Designing a minibinder against Peptidase E

The binder covered a surface of Peptidase E, from Bacteroidota, built mostly of β-strands, where nonpolar side chains lay among acidic and basic ones. A structure prediction model supplied every structure and binding outcome described here; none was measured.

Target sequence: MIKALFFSLWFIFHPVHVTLTSIDYIADSNSLNVFVKMYFDDFLLDMNMLMNDTSGKDISTEDQKSRDIIENYLNSKLLLRVNKKLITGKLNDFVIVDNEVKLNFGYSEVRKPEIISVKNLIMTELYPDQSNLIIIKINEFEEGIKLTSDNTEQILKIK

Starting binder, 64 residues: MSEKRRETLADLVEEAAASVRSLGDPDELELLERALEAFERGDEETVRAFIRRRFEAFREEFGQ

Predicted structure:
């Protein structure tokens, strides 16, 4: 009886569980330029689960520790392999406006991708209905993919 | 257009639409309407251009 009412309220107040990621190869600099948009409250919950003992920590644009936390979070949740090699990204910048966090992540020394593997674990432990929407542009190759909690990885052959 | 690609494009358009409606910029709302019409008629190229424009606008927020 109470569970039925709680379930109805949960549905009414439950936000859409989605992230957006763009991945662009920059041939002139042999780099990937990556942008991610997430809801900030969902990010804090997922980050807290990952870190296990940072419950209640604040994230501030002025704090180098916040930058290190975000960088570690993304390198743990967004796993990119280019030509079968796992690559590690660096946080260039981020902004928090209202309940949105937007971040720019860069990967250097990336040879022209011929095969790219994208594994996206962002919020997949929080939400069984998580949708991680990704657009990839590598020279003339452009593809949109949707990764979910049930299908977290896709491999793309770049022509 | 395959069913999976159409579903992925629909999800991308819906997320972009939410962002554009929140901003309330009349020019961007007009572009959204054109993209939604293009999606209904199966014009994948126009839909992708709109999505690309939204990601470019997103990147420009960083002053890059």

At the start, binder helix 1 lay against target L20, L133 and K146, while helix 3 reached from target E142 across F35 to K102. Each step mutated the best design so far, called the template, and was compared with it.

Step 1. F62V, in helix 3, gave a predicted gain. Valine kept the phenylalanine's contacts with target F35, D93, K102, L103 and N104 but no longer reached F94 or V95. A compact side chain may have sat more easily on these strands. Binder R48 also gained a salt bridge to target E142, and V62 was carried forward.

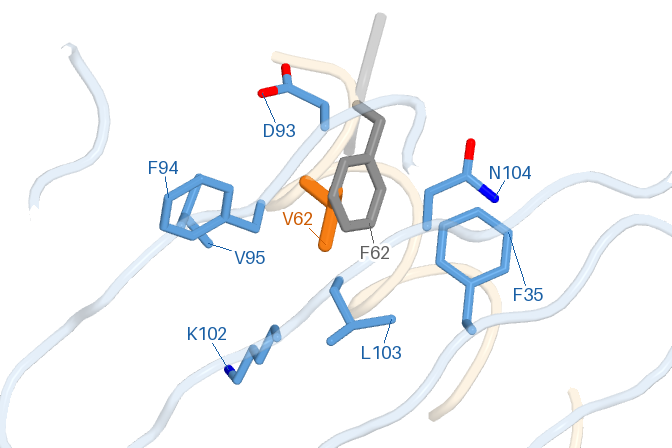
F62V beside target F35, D93, F94, V95 and K102 to N104, with the old side chain gray, the new one orange and target residues blue. Dashes in these pictures mark polar contacts in a single prediction; some don't hold up in repeat predictions, and the text doesn't count them.

Step 2. R21D, in helix 1, brought a predicted loss and was dropped. The arginine had no steady target contact, yet the variant could not be placed with confidence. Reversing the charge may have disturbed the helix, but the contacts offered no explanation.

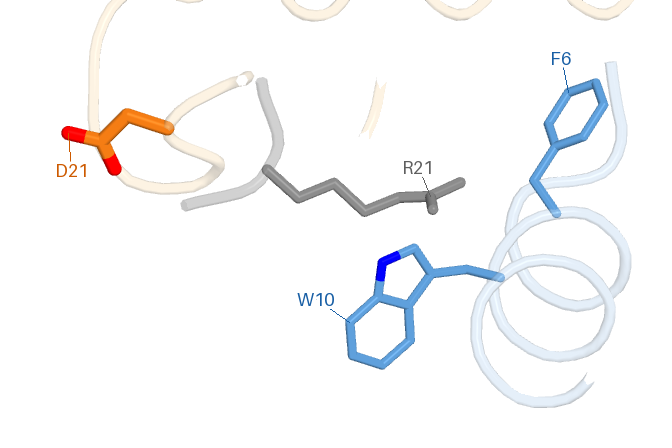
R21D laid onto the earlier design's pose, with target F6 and W10.

Step 3. With S22R, in helix 1, the binder was predicted to bind much more tightly, and this became the template. Serine had made no lasting contact, and arginine lay near target K37, a like charge that could hardly explain the gain. Changes elsewhere may have mattered: binder I51 met target I135, F55 met target F35, and R59 hydrogen-bonded to the backbone of target N33, although F58 left target V36, K37 and K102.

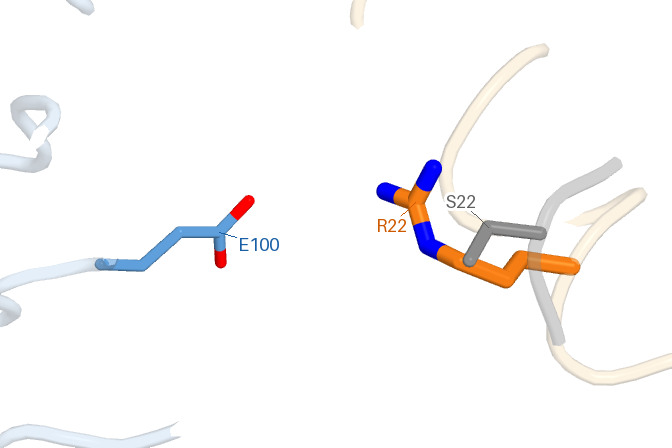
S22R with target E100.

Step 4. R59P, in helix 3, caused a large predicted loss and was discarded. Arginine had formed a salt bridge with target D24, hydrogen-bonded to target S22, N33 and N104, and rested on F35. With proline, no reliable pose emerged. It could not replace the arginine's side-chain bonds and probably distorted the helix too.

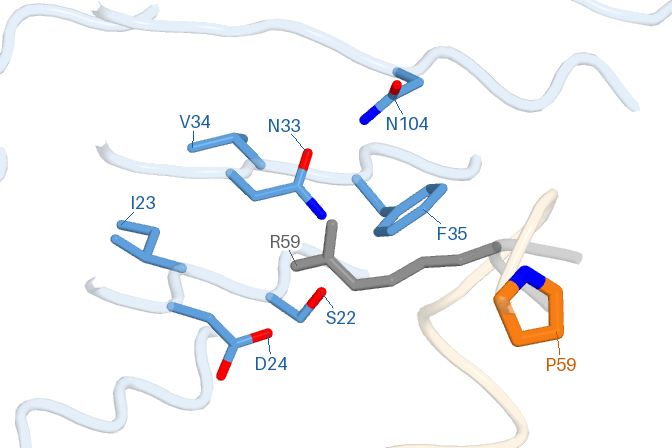
R59P with target S22 to D24, N33 to F35 and N104.

Step 5. R22H was predicted to bind more weakly, so arginine stayed. Histidine removed the like-charge pairing with target K37 but found no steady partner. Since serine had also done worse, length or positive charge seemed useful here.

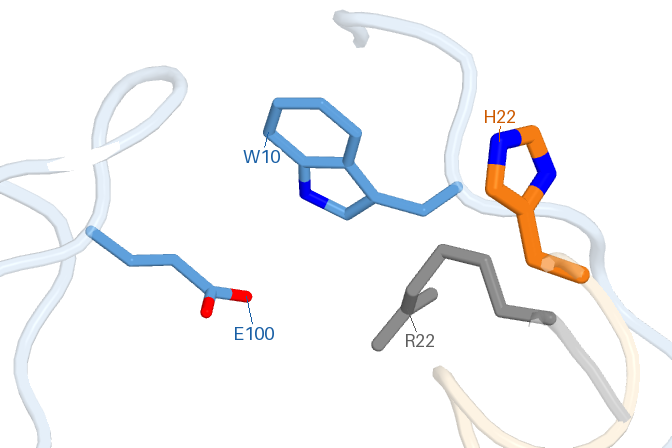
R22H with target W10 and E100.

Step 6. E15Y, in helix 1, produced a large predicted loss and was rejected. Tyrosine kept the glutamate's packing on target V18 and L20 and added K37, but binder R48 and R52 stopped packing on target E142, and F55 left target F35. The ring may have crowded the interface, and it removed a negative charge near a lysine.

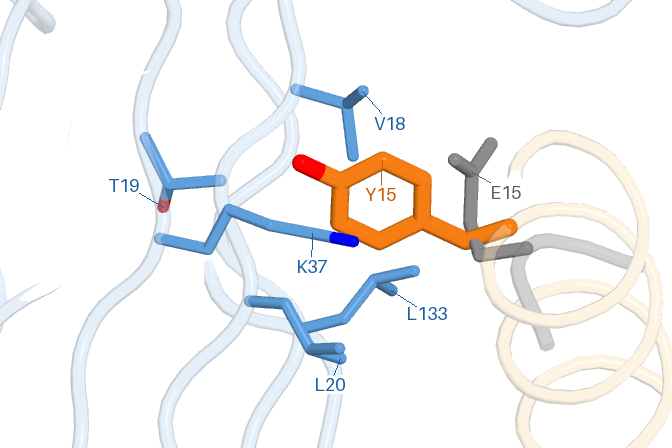
E15Y with target V18, T19, L20, K37 and L133.

Step 7. F55L and F58M, made together in helix 3, yielded a predicted gain, and both were kept. Leucine held on to target L20, S22 and F35 while giving up T21 and I135. Methionine retained F35 and added K37, which also formed a salt bridge with binder E15. Aliphatic side chains may have fitted this patch better than rigid rings, though neither mutation could be credited alone.

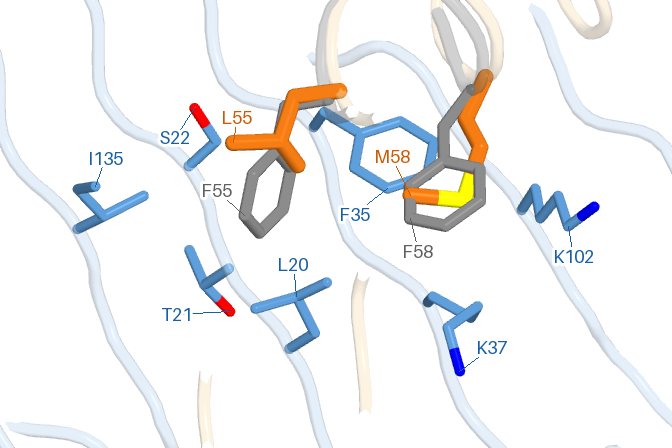
F55L and F58M with target L20, T21, S22, F35, K37, K102 and I135.

Step 8. V47T, in helix 3, left predicted binding about the same, and the template stood. Neither side chain engaged the target steadily. Small changes elsewhere, such as binder L12 gaining target L133 while E15 lost it, apparently balanced out.

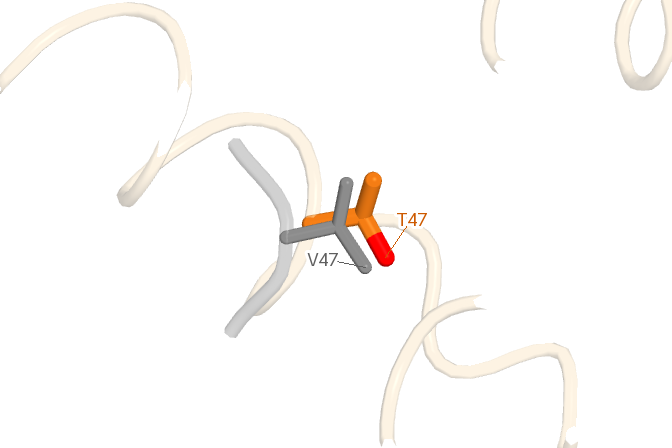
V47T, with no target residue close enough to draw.

Step 9. For E15T with A16P, both in helix 1, the predicted loss was large, and neither was kept. E15 had lain on target V18, L20 and L133 and paired with K37, while A16 only grazed L20. The variant had no dependable pose. Threonine could not form the salt bridge and proline tends to break helices, so either could have been responsible.

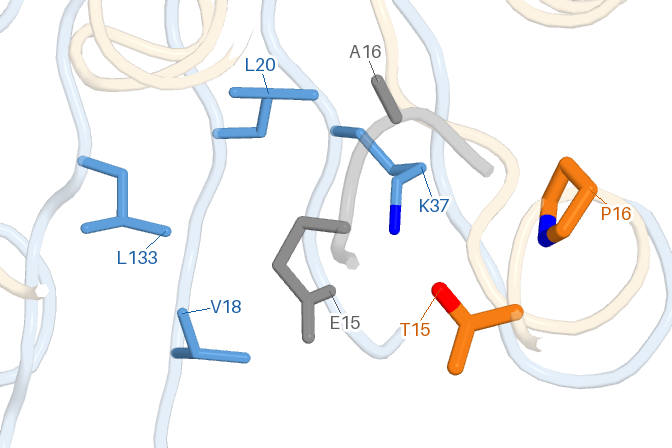
E15T and A16P laid onto the earlier design's pose, with target V18, L20, K37 and L133.

Step 10. R48A, in helix 3, was predicted to bind more tightly and entered the template. Arginine had leaned on target E142, whereas alanine made no steady contact. Helix 1, however, gained contacts: binder L12 with target L133, R22 with target Y39, and a hydrogen bond from S19 to target E100. Removing the long side chain perhaps let the binder settle better.

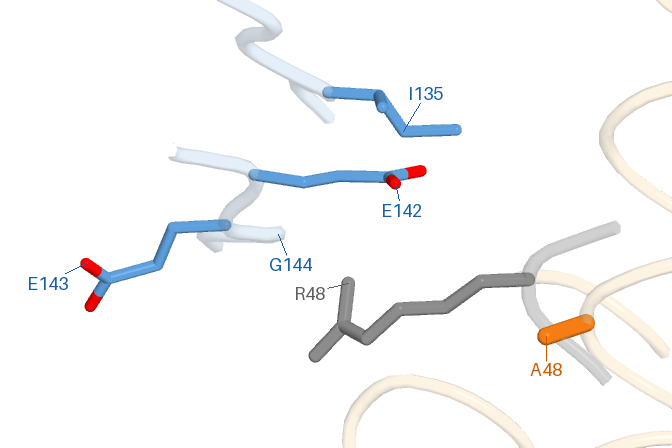
R48A with target I135, E142, E143 and G144.

Step 11. A predicted loss followed R59M, which was set aside. Methionine preserved the packing on target F35 and the backbone hydrogen bond to N104, but lost the bonds to target S22, D24 and N33, and the pose shifted. Together with the proline result, this suggested that the arginine's charged tip mattered as well as its length.

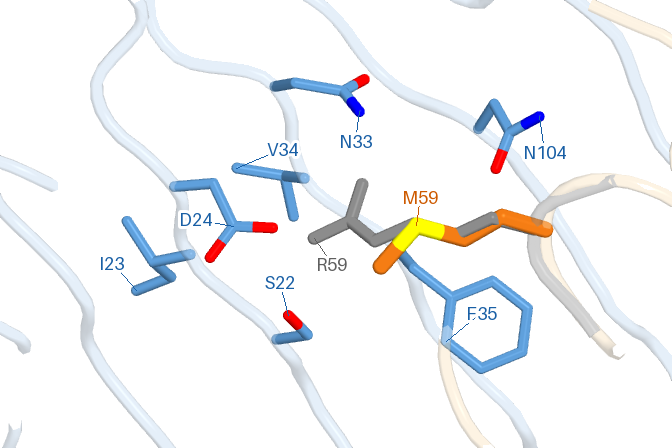
R59M with target S22 to D24, N33 to F35 and N104.

Step 12. E33A, in helix 2, was predicted to bind more weakly and was not retained. Neither residue had a steady hold on the target, so contacts did not account for the result.

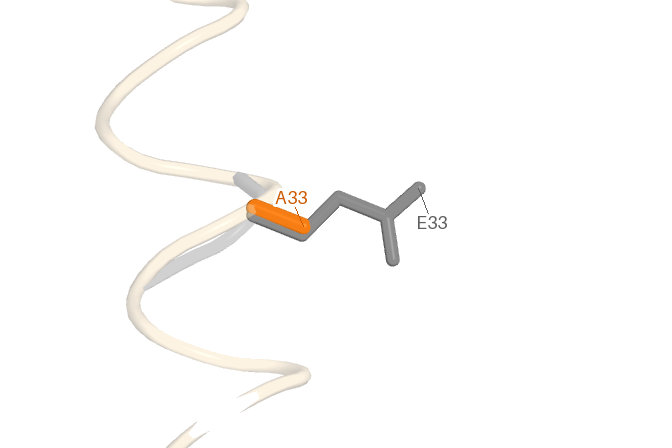
E33A, with no target residue near enough to show.

Step 13. V13I, in helix 1, made no appreciable difference to the prediction, and valine remained. Both are branched and nonpolar, and neither made a lasting target contact.

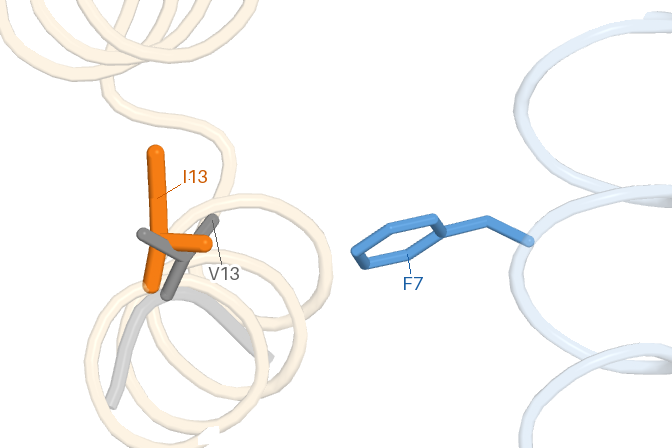
V13I with target F7.

Step 14. A18W, in helix 1, led to a large predicted loss and was dropped. Alanine had just brushed target V16 and Y39, and tryptophan only skimmed Y39 and E100. The binder moved, separating its L12 from target L133 and I135 and its S19 from target E100. The ring was probably too bulky for the original pose.

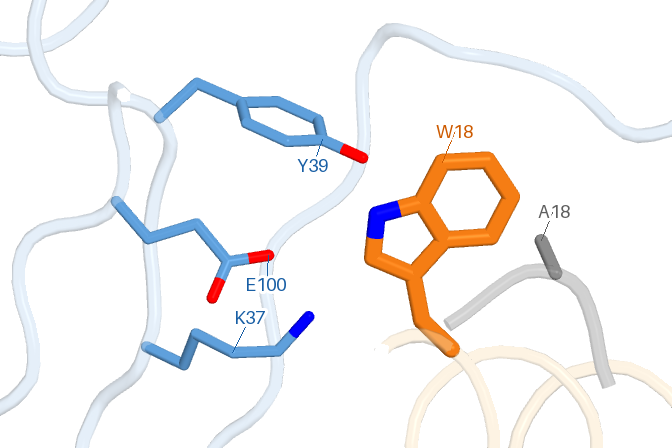
A18W with target K37, Y39 and E100, the old binder laid onto the new pose.

Step 15. With T8V and A18R, both in helix 1, the binder was predicted to bind much more weakly, and the template was unchanged. Valine added target I145 to the threonine's contact with G144, while arginine hardly touched Y39. The pose shifted, and binder E15, S19 and R22 lost target L20, E100 and Y39, respectively. Bulk at position 18 was again a plausible cause, but the mutations were not tested separately.

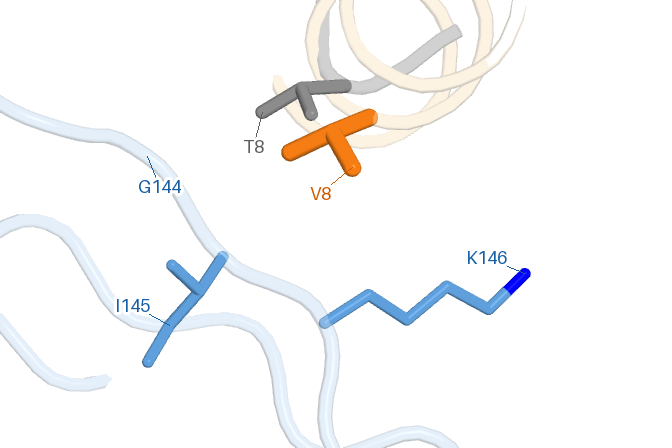
T8V with target G144, I145 and K146.

Step 16. S19A, in helix 1, resulted in a large predicted loss, so serine stayed. Removing the hydroxyl ended the hydrogen bond to target E100, and binder L12, E15 and R22 lost packing on target I135, L20 and Y39, respectively. That bond probably helped hold the helix in register.

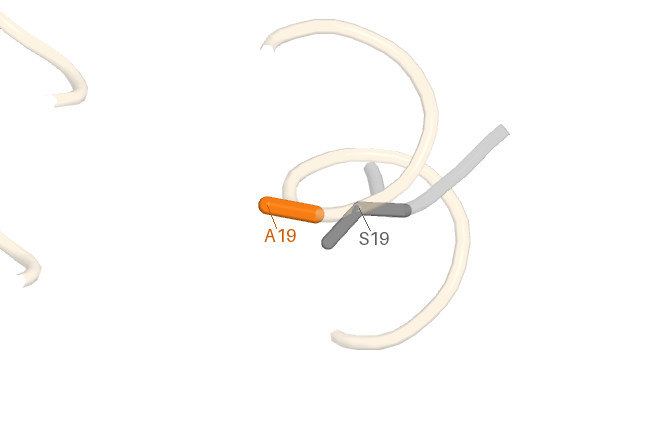
S19A, the old binder laid onto the new pose, with no target residue close enough to draw.

Step 17. E40Y, in helix 2, gave a predicted loss and was rejected. Neither side chain made steady contact, yet the pose shifted, taking binder T8 off target G144 and L12 off target L133 and I135. Why it moved was unclear.

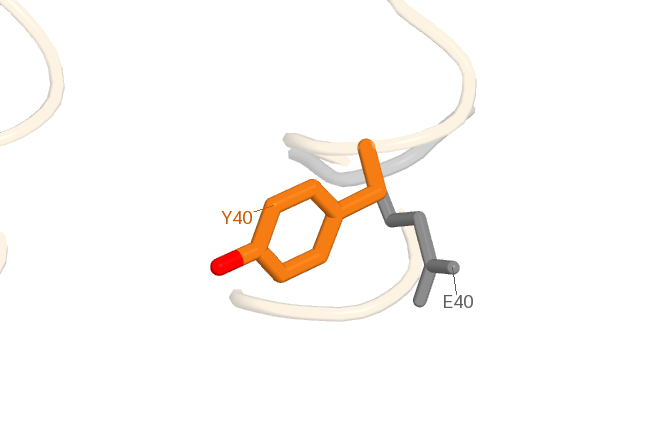
E40Y, the old binder laid onto the new pose, with no target residue near enough to show.

The best design was the template from step 10, carrying S22R, R48A, F55L, F58M and F62V. It had a confidently modelled interface and was predicted to bind much more tightly than the starting binder.

Final sequence: MSEKRRETLADLVEEAAASVRRLGDPDELELLERALEAFERGDEETVAAFIRRRLEAMREEVGQ

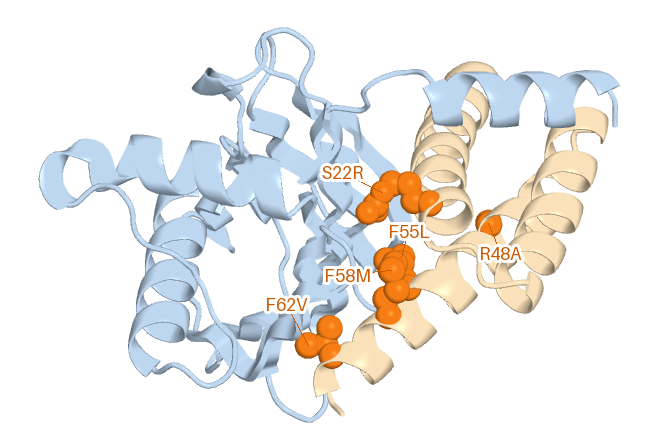
The whole final complex, with the target pale blue, the binder pale orange and side chains that differ from the start as orange spheres.

On helix 3, the predictions favored aliphatic side chains over phenylalanine: L55 and M58, tested as a pair, around target F35, and V62 against target K102 to N104. They favored arginine at 59, bonding to target S22, D24 and N33, and alanine over arginine at 48. On helix 1, they favored glutamate at 15 beside target L20 and K37, a small residue at 18, and a hydroxyl at 19 for target E100. Arginine was preferred at 22, where it finally reached target Y39, D98 and E100. Binder D11 and L12 also covered target L133, though neither was varied. The predictions argued against proline in these helices, bulky rings at 15 or 18, and casual removal of charge, even from binder residues such as R21, E33 and E40 that had no steady target contact.